# A nanobody against signal peptidase I

The target is signal peptidase I from the Parcubacteria group.

Target sequence: MFFPIARFVVDGKSMQPTFQEGEHLLINKLLYKIKKPQKGDIIVLRDPRDKQRLLLKRVFEIQKDKLEVISDNIDGNDSRTFGPVNIESVVGKVFFRY

Starting nanobody, numbered sequentially along the chain: EVQLVESGGGLVQPGGSLRLSCAASDYTGSTYNAGWYRQAPGKGREFVAAIFGESDRHYADSVKGRFTISRDNSKNTVYLQMNSLRAEDTAVYYCAAVLRLRGLSYYWGQGTQVTVSS

Predicted complex (target, then binder):
């Protein structure tokens, strides 16, 4: 059975100052089953370089079946380094911090 | 060629105000991630304020309540309103924003000097 909500613990500094390391987030896994990601959404996605890792990024631009994602931390790794990502790699949208 | 251009710096007395502007002329893409950083002589770059996505605004603790970041989408311009200025606010202020030209990257302006002095 598909469970629509997941928990995510912020790992690293790539989304500072928006999120600090160790903060707890809730992820909506269902939303992108029924609508496309939008610019500015904060998402969890599988790392295109290591499928076992999850990344926390902001959607910058949407191009057909790919997304460009960016870290809020200017020094973070994101599509500046690894290019656009497949939309299928997105786990879901962050909707709550607790 | 597209560049970030800061303006609005200058000399002001303690308690005064300045409004900085950062414009990306001739740029038609999104400016969703933009912010202000500052560097005083002999110090490293310090985060001041940023606006991420549509409306996520963040401020350094040292400027909360005194500085306000805003964006005018019709002009592709980001502003920093600086009120109740103090001597420790003296620095070169840099705008940074994510722009998509040939690739995606953070771009920096050249900086504008803010000096708070009697």

All structures and changes in binding described here are predicted, not measured.

## The loops facing the target's Arg58, Asp72 and Arg80

The first candidate is the nanobody variant Tyr32→Gln/Phe52→Asp/Leu104→Trp/Tyr106→Val, which seems from the prediction to bind far less strongly than the starting design, our first incumbent. No reliable complex emerges. The edits disturb all three binding loops, including CDR3, where Leu104 lies against the target's Phe60 and Ile70, so none can be singled out.

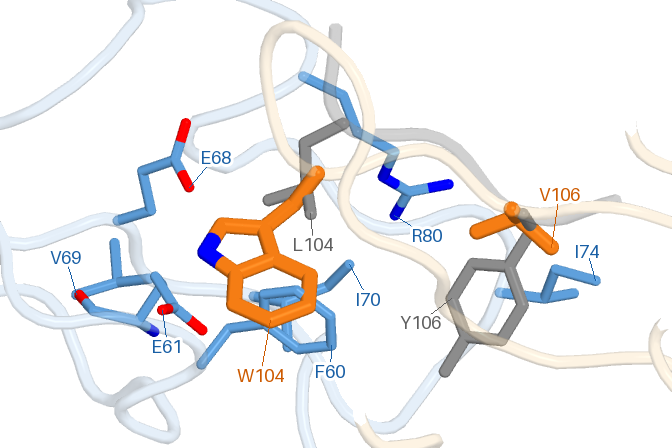
Leu104→Trp and Tyr106→Val, overlaid on the earlier pose near target Phe60, Ile70 and Arg80, with old side chains gray, new ones orange and target residues blue. The close-ups each come from a single predicted structure, whose polar contacts are dashed; the text counts only contacts that most of the models share.

With Ser105→Glu, predicted binding holds steady. This CDR3 serine only grazes the target's Arg80, and so does the glutamate, which forms no salt bridge despite its complementary charge. The serine stays.

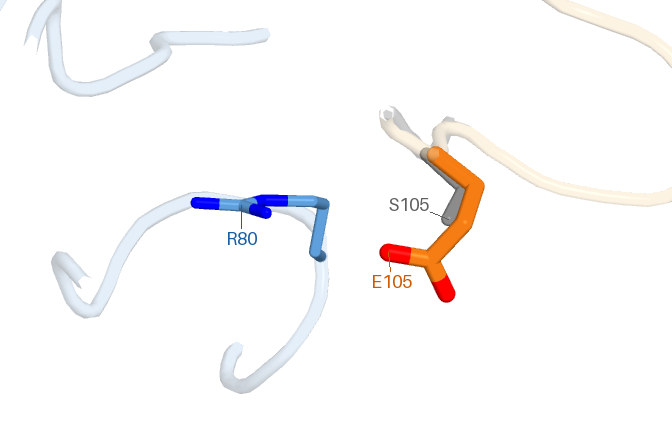
Ser105→Glu beside target Arg80.

For Tyr27→Ile/Ser30→Ala/Phe52→Gly/Tyr106→Glu, computed affinity is far lower, and the placement is uncertain. Alanine cannot keep Ser30's hydrogen bond to the target's Lys39, and glycine removes a CDR2 ring. Glutamate also replaces a tyrosine that rests on the target's Ile70, Ile74 and Arg80 and hydrogen-bonds to the backbone of its Ser71 and Asp72.

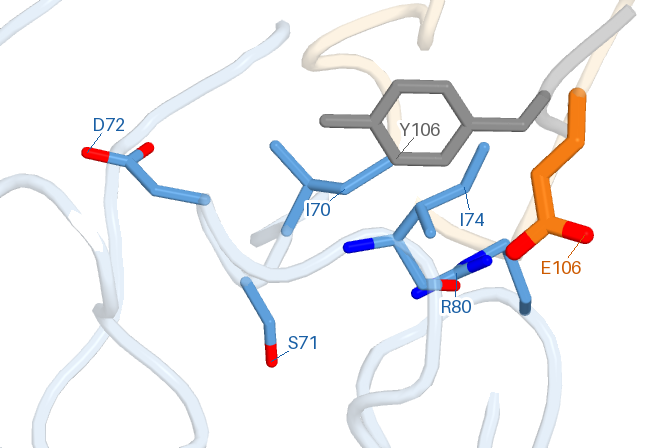
Tyr106→Glu, overlaid on the earlier pose near target Ile70, Ile74 and Arg80.

Incorporating Phe52→Asp alone is expected to reduce affinity sharply. The phenylalanine sits against the target's Pro17, Arg58 and Asp72, and the aspartate variant finds no dependable pose. Although an acid might look suited to that arginine, the site probably needs the ring's broad nonpolar face, and the target's Asp72 may repel the new charge.

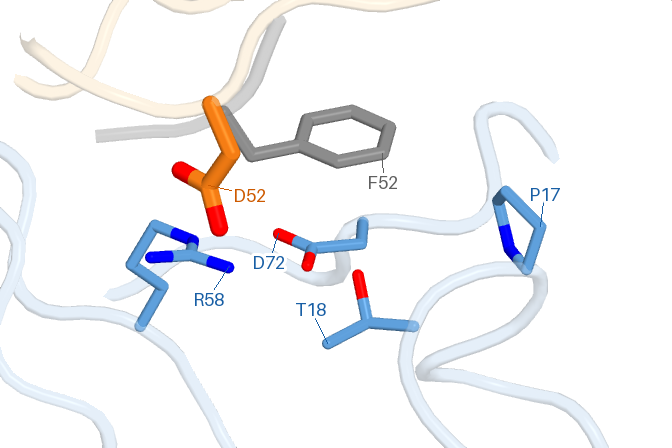
Phe52→Asp, overlaid on the earlier pose near target Pro17, Arg58 and Asp72.

The Asn33→Tyr/Phe52→Arg/Val98→Trp/Tyr106→Met variant appears, as modelled, to bind far more weakly. Its docking is unresolved. Besides losing the Phe52 ring, it puts bulky aromatics where Asn33 hydrogen-bonds to the target's Asp72 and where Val98 meets the target's Phe60 and Ile70, so crowding may contribute.

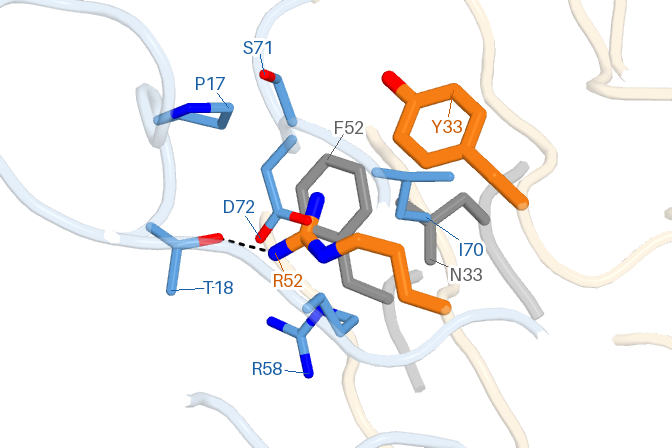
Phe52→Arg and Asn33→Tyr near target Pro17, Arg58 and Asp72.

Asn33→Thr leaves predicted binding about level. The threonine in CDR1 loses the hydrogen bond to the target's Asp72 and makes no lasting contact, while the binder's Leu104 and Tyr106 slip off the target's Ile70. That hydrogen bond looks dispensable, but with nothing gained, the incumbent stands.

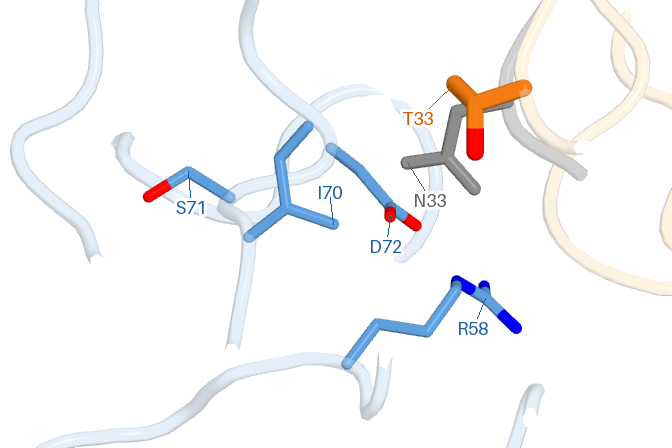
Asn33→Thr near target Arg58, Ile70 and Asp72.

Computed affinity for Asn33→Asp/Phe52→Thr/Val98→Met/Arg100→Asn is far below the incumbent's. No trustworthy arrangement is found. Phe52 is gone again, the new Asp33 would face the target's like-charged Asp72, and asparagine cannot keep Arg100's salt bridge to the target's Glu68.

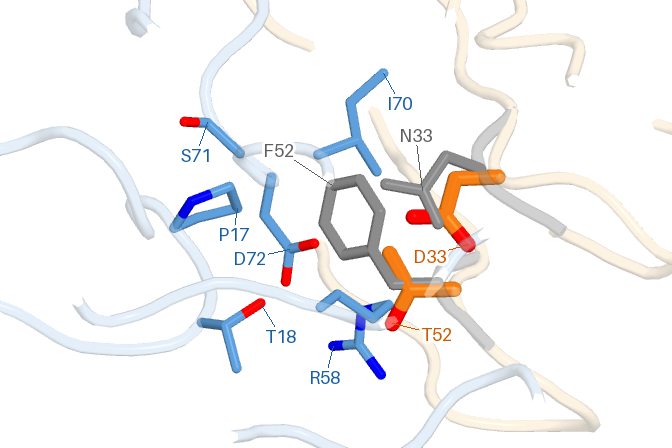
Phe52→Thr and Asn33→Asp, overlaid on the earlier pose near target Pro17, Arg58 and Asp72.

Introducing Tyr27→Asp/Ser30→Ala/Tyr32→Phe/Phe52→Asp is predicted to cut affinity severely. Phenylalanine preserves the ring that Tyr32 lays on the target's Lys39 and Gly40, yet the complex is ill-defined. Phe52→Asp does comparable damage alone, so we learn little about the CDR1 edits.

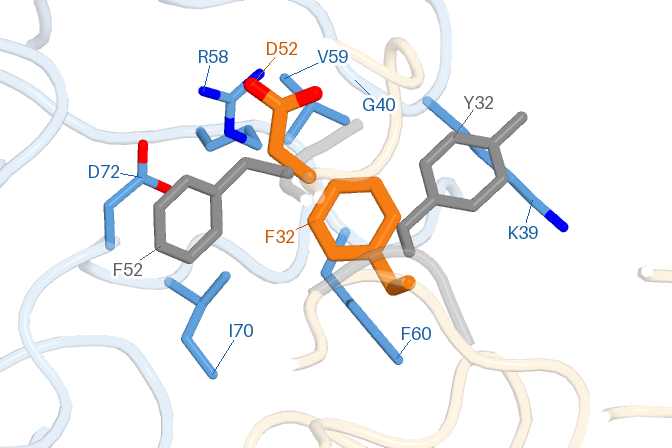
Phe52→Asp and Tyr32→Phe, overlaid on the earlier pose near target Lys39, Gly40 and Arg58.

## CDR3 and the rim around the target's Lys39 and Phe60

The Gly103→Arg variant seems, by prediction, to bind more strongly than the incumbent. Neither residue holds a steady contact with the target, but the binder's framework Tyr37 now reaches the target's Ile74, and Leu104 reaches its Glu68. Replacing a flexible glycine may settle CDR3, an indirect effect that the contacts cannot establish. This candidate becomes the incumbent.

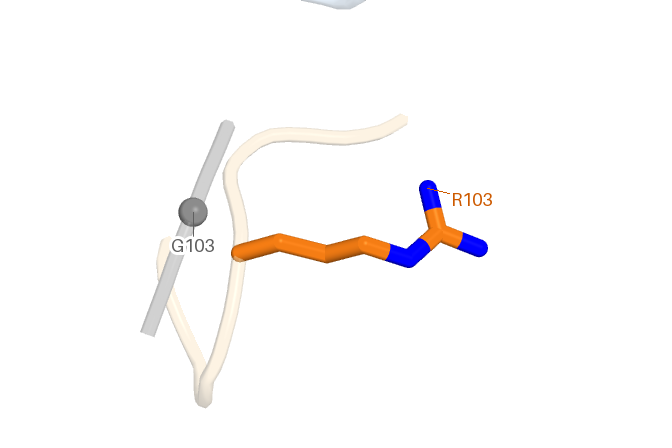
Gly103→Arg, with no target residue near enough to be drawn.

With Ser30→Trp/Tyr32→Lys/Asp56→Thr/Ser105→Gly, modelled binding deteriorates greatly. Tyr32 lies across the target's Lys39, Gly40 and Phe60 in the incumbent, whereas Lys32 and Trp30 find no stable partner, the lysine perhaps repelled by the target's Lys39. In CDR2, threonine gives up Asp56's salt bridge to the target's Arg58, and the binder's Tyr37 leaves the target's Ile74.

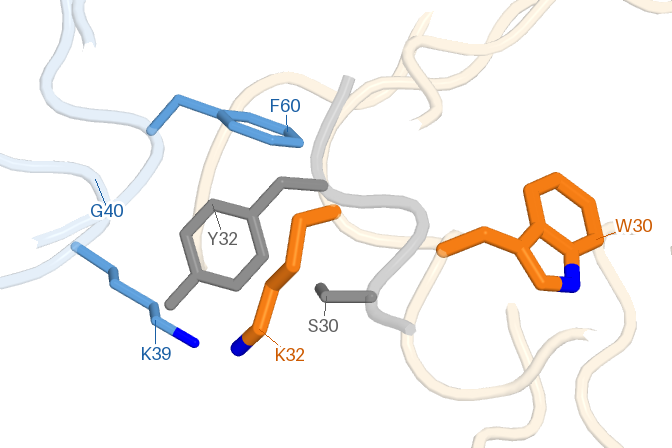
Tyr32→Lys and Ser30→Trp near target Lys39, Gly40 and Phe60.

For Ser30→Asn/Asp56→Leu/Ala96→Leu/Tyr106→His, expected affinity is much lower. The model cannot place this candidate with confidence. Leucine at 56 has no charge to offer the target's Arg58, and leucine at 96 may crowd the region around the target's Ile74, which the alanine only brushes.

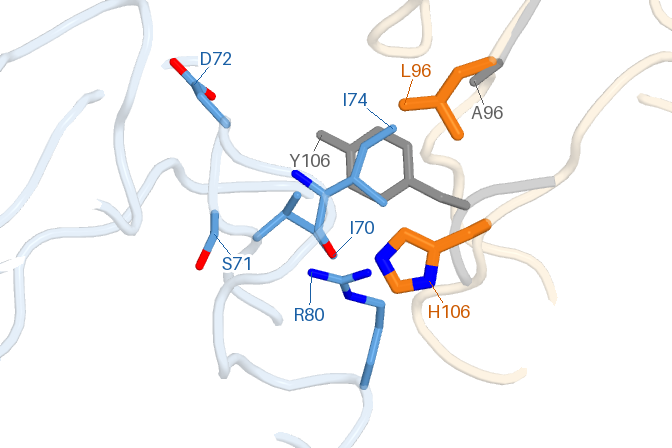
Tyr106→His and Ala96→Leu, overlaid on the earlier pose near target Ile70, Ile74 and Arg80.

Incorporating Ser30→Glu/Tyr32→His/Phe52→Asp/Asp56→His is predicted to weaken binding drastically. No convincing pose survives the removal of both the ring and the acid that meet the target's Arg58. Phe52→Asp could account for this by itself.

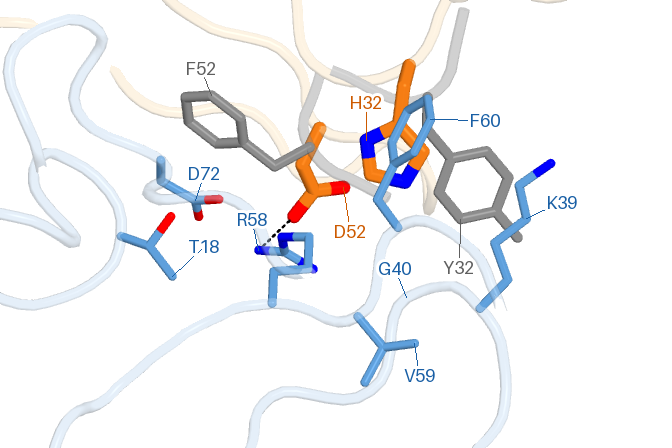
Tyr32→His and Phe52→Asp near target Lys39, Arg58 and Phe60.

The Tyr106→Asn variant appears in the model to bind about as strongly as the incumbent. The asparagine leaves the target's Ile70 but stays against its Ile74 and Arg80, hydrogen-bonding to the backbone of the first and to the second. These polar contacts may make up for the missing ring. The incumbent keeps its tyrosine.

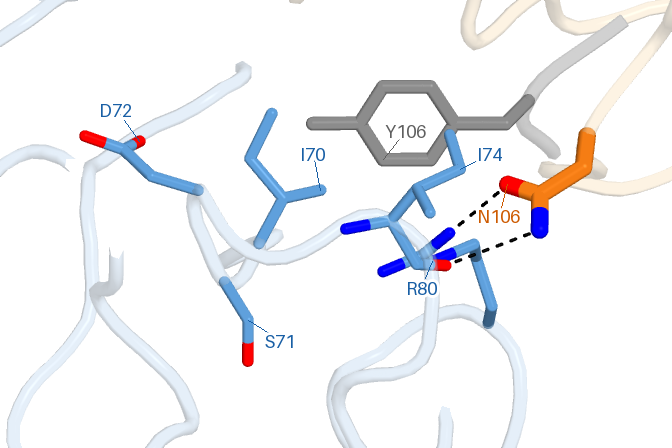
Tyr106→Asn near target Ile70, Ile74 and Arg80.

With Tyr32→Asp/His58→Lys/Val98→Ala/Leu99→Tyr, predicted binding improves. Asp32 trades ring packing for a salt bridge to the target's Lys39. The binder's Lys58 still lies against the target's Pro17 and Thr18, though without the histidine's hydrogen bond. Ala98 keeps the target's Phe60 but releases its Ile70, and Tyr99 just brushes that phenylalanine.

New salt bridges also join the binder's Arg45 to the target's Asp75, and the binder's Arg100 to the target's Glu61. Better charge pairing is a plausible explanation, though no edit is isolated. All four carry forward.

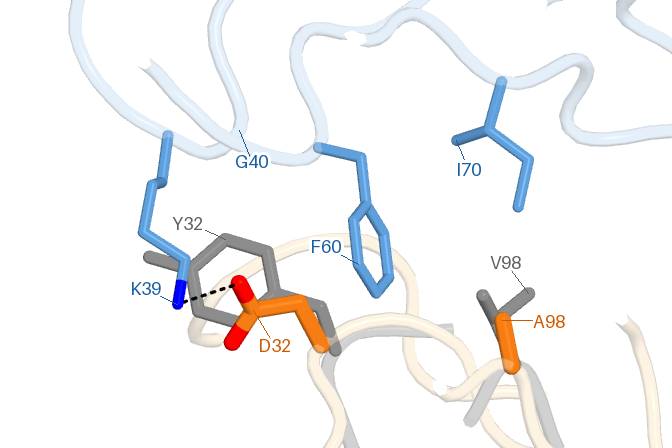
Tyr32→Asp and Val98→Ala near target Lys39, Phe60 and Ile70.

## CDR2 and the strands beneath CDR3

For Asp56→Gly/Lys58→Asp/Ser105→Gln/Tyr106→Asn, computed affinity falls far below the incumbent's. The binding mode becomes uncertain. Because Asn106 was tolerated in an earlier background, suspicion falls on CDR2, which loses its salt bridge to the target's Arg58 and the long side chain covering the target's Pro17 and Thr18.

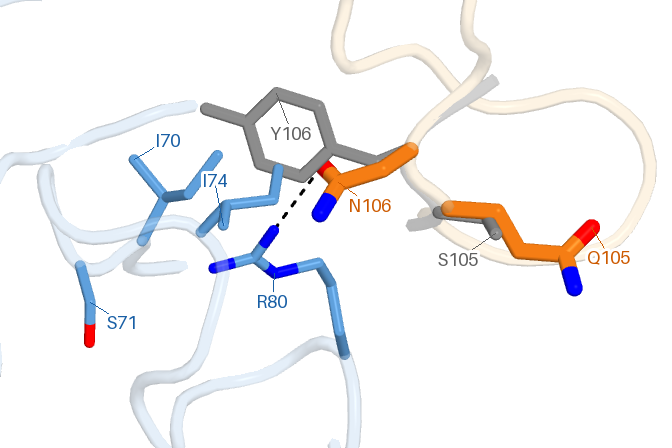
Tyr106→Asn and Ser105→Gln near target Ile70, Ile74 and Arg80.

Introducing Gly53→Ile/Ala98→Val/Leu104→Gly/Tyr106→Trp is expected to lower affinity greatly. Ile53 gains packing on the target's Lys39, Gly40 and Phe60, but CDR3 loses much of its hold. Leu104 spans the target's Phe60, Ile70, Ser79 and Arg80, whereas glycine merely skims the last, and Trp106 retains only the target's Ile74. The salt bridges to the target's Glu68 and Asp75 also break, and together these losses probably outweigh the gain.

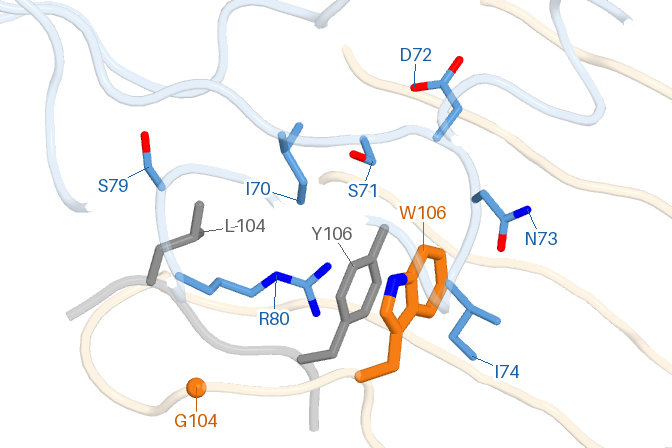
Tyr106→Trp and Leu104→Gly near target Ile70, Ile74 and Arg80.

The Ala34→Val/Ser55→Thr/Arg100→Lys/Arg102→Pro variant seems, in the prediction, to bind more strongly than the incumbent. Lys100 stays against the target's Glu68 but lacks the arginine's salt bridges to that residue and the target's Glu61. The other edited positions make no sustained contact before or after. Proline might stiffen CDR3, but the contacts do not explain the gain. This is the new incumbent.

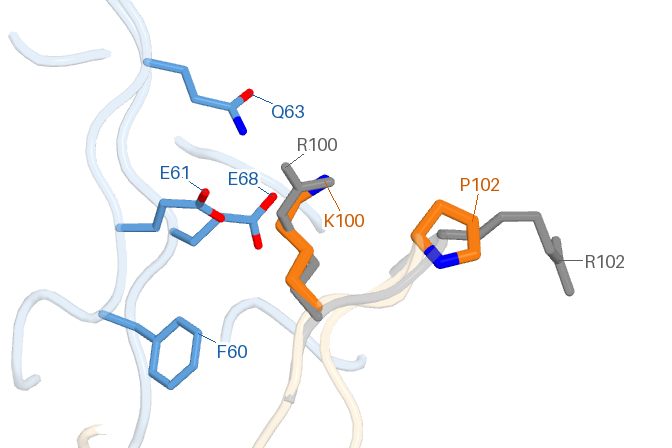
Arg100→Lys and Arg102→Pro near target Phe60, Glu61 and Glu68.

With Phe52→Met/Arg103→Ile/Leu104→Tyr/Tyr106→Lys, modelled binding deteriorates steeply. No credible complex forms. The Phe52 ring and Leu104's fit over the target's Phe60 and Ile70 are altered together, and Lys106 would bring positive charge toward the target's Arg80. The incumbent stays.

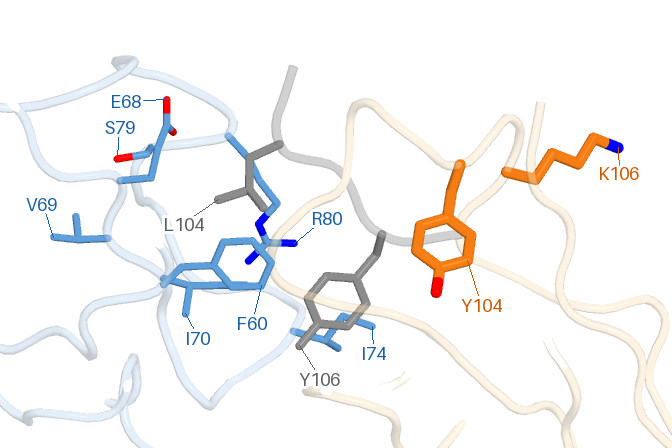
Leu104→Tyr and Tyr106→Lys, overlaid on the earlier pose near target Phe60, Ile70 and Arg80.

## The whole interface

The best design combines Gly103→Arg, Tyr32→Asp/His58→Lys/Val98→Ala/Leu99→Tyr and Ala34→Val/Ser55→Thr/Arg100→Lys/Arg102→Pro. It is predicted to bind far better than the starting nanobody, with a confidently modelled interface.

Final sequence: EVQLVESGGGLVQPGGSLRLSCAASDYTGSTDNVGWYRQAPGKGREFVAAIFGETDRKYADSVKGRFTISRDNSKNTVYLQMNSLRAEDTAVYYCAAAYKLPRLSYYWGQGTQVTVSS

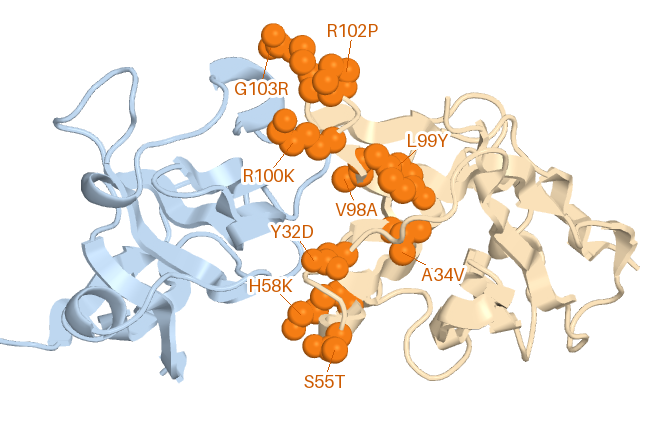
The final complex, with the target pale blue, the binder pale orange and side chains that differ from the start as orange spheres.

The predictions favor keeping the binder's Phe52 against the target's Pro17, Arg58 and Asp72. Every candidate replacing it fares far worse, although only aspartate is tested alone. They also favor acids facing the target's basic residues, with Asp56 meeting its Arg58 and Asp32 its Lys39, and a long Lys58 over its Pro17 and Thr18. That evidence comes from combined edits.

In CDR3, the favored arrangement has Leu104 across the target's Phe60 and Ile70, a small Ala98 beside that phenylalanine, and Lys100 against the target's Glu68, where a salt bridge appears optional. Position 106 accepts tyrosine or a hydrogen-bonding asparagine at the target's Ile74 and Arg80, while the framework's Tyr37, Phe47 and Trp108 cover the target's Ile74 and Pro17. Arginine is preferred to glycine at binder position 103, despite making little direct contact.

The changes to avoid, on these predictions, are removing the Phe52 ring and, less certainly, neutralizing Asp56, replacing Leu104 or putting a positive charge opposite the target's Lys39.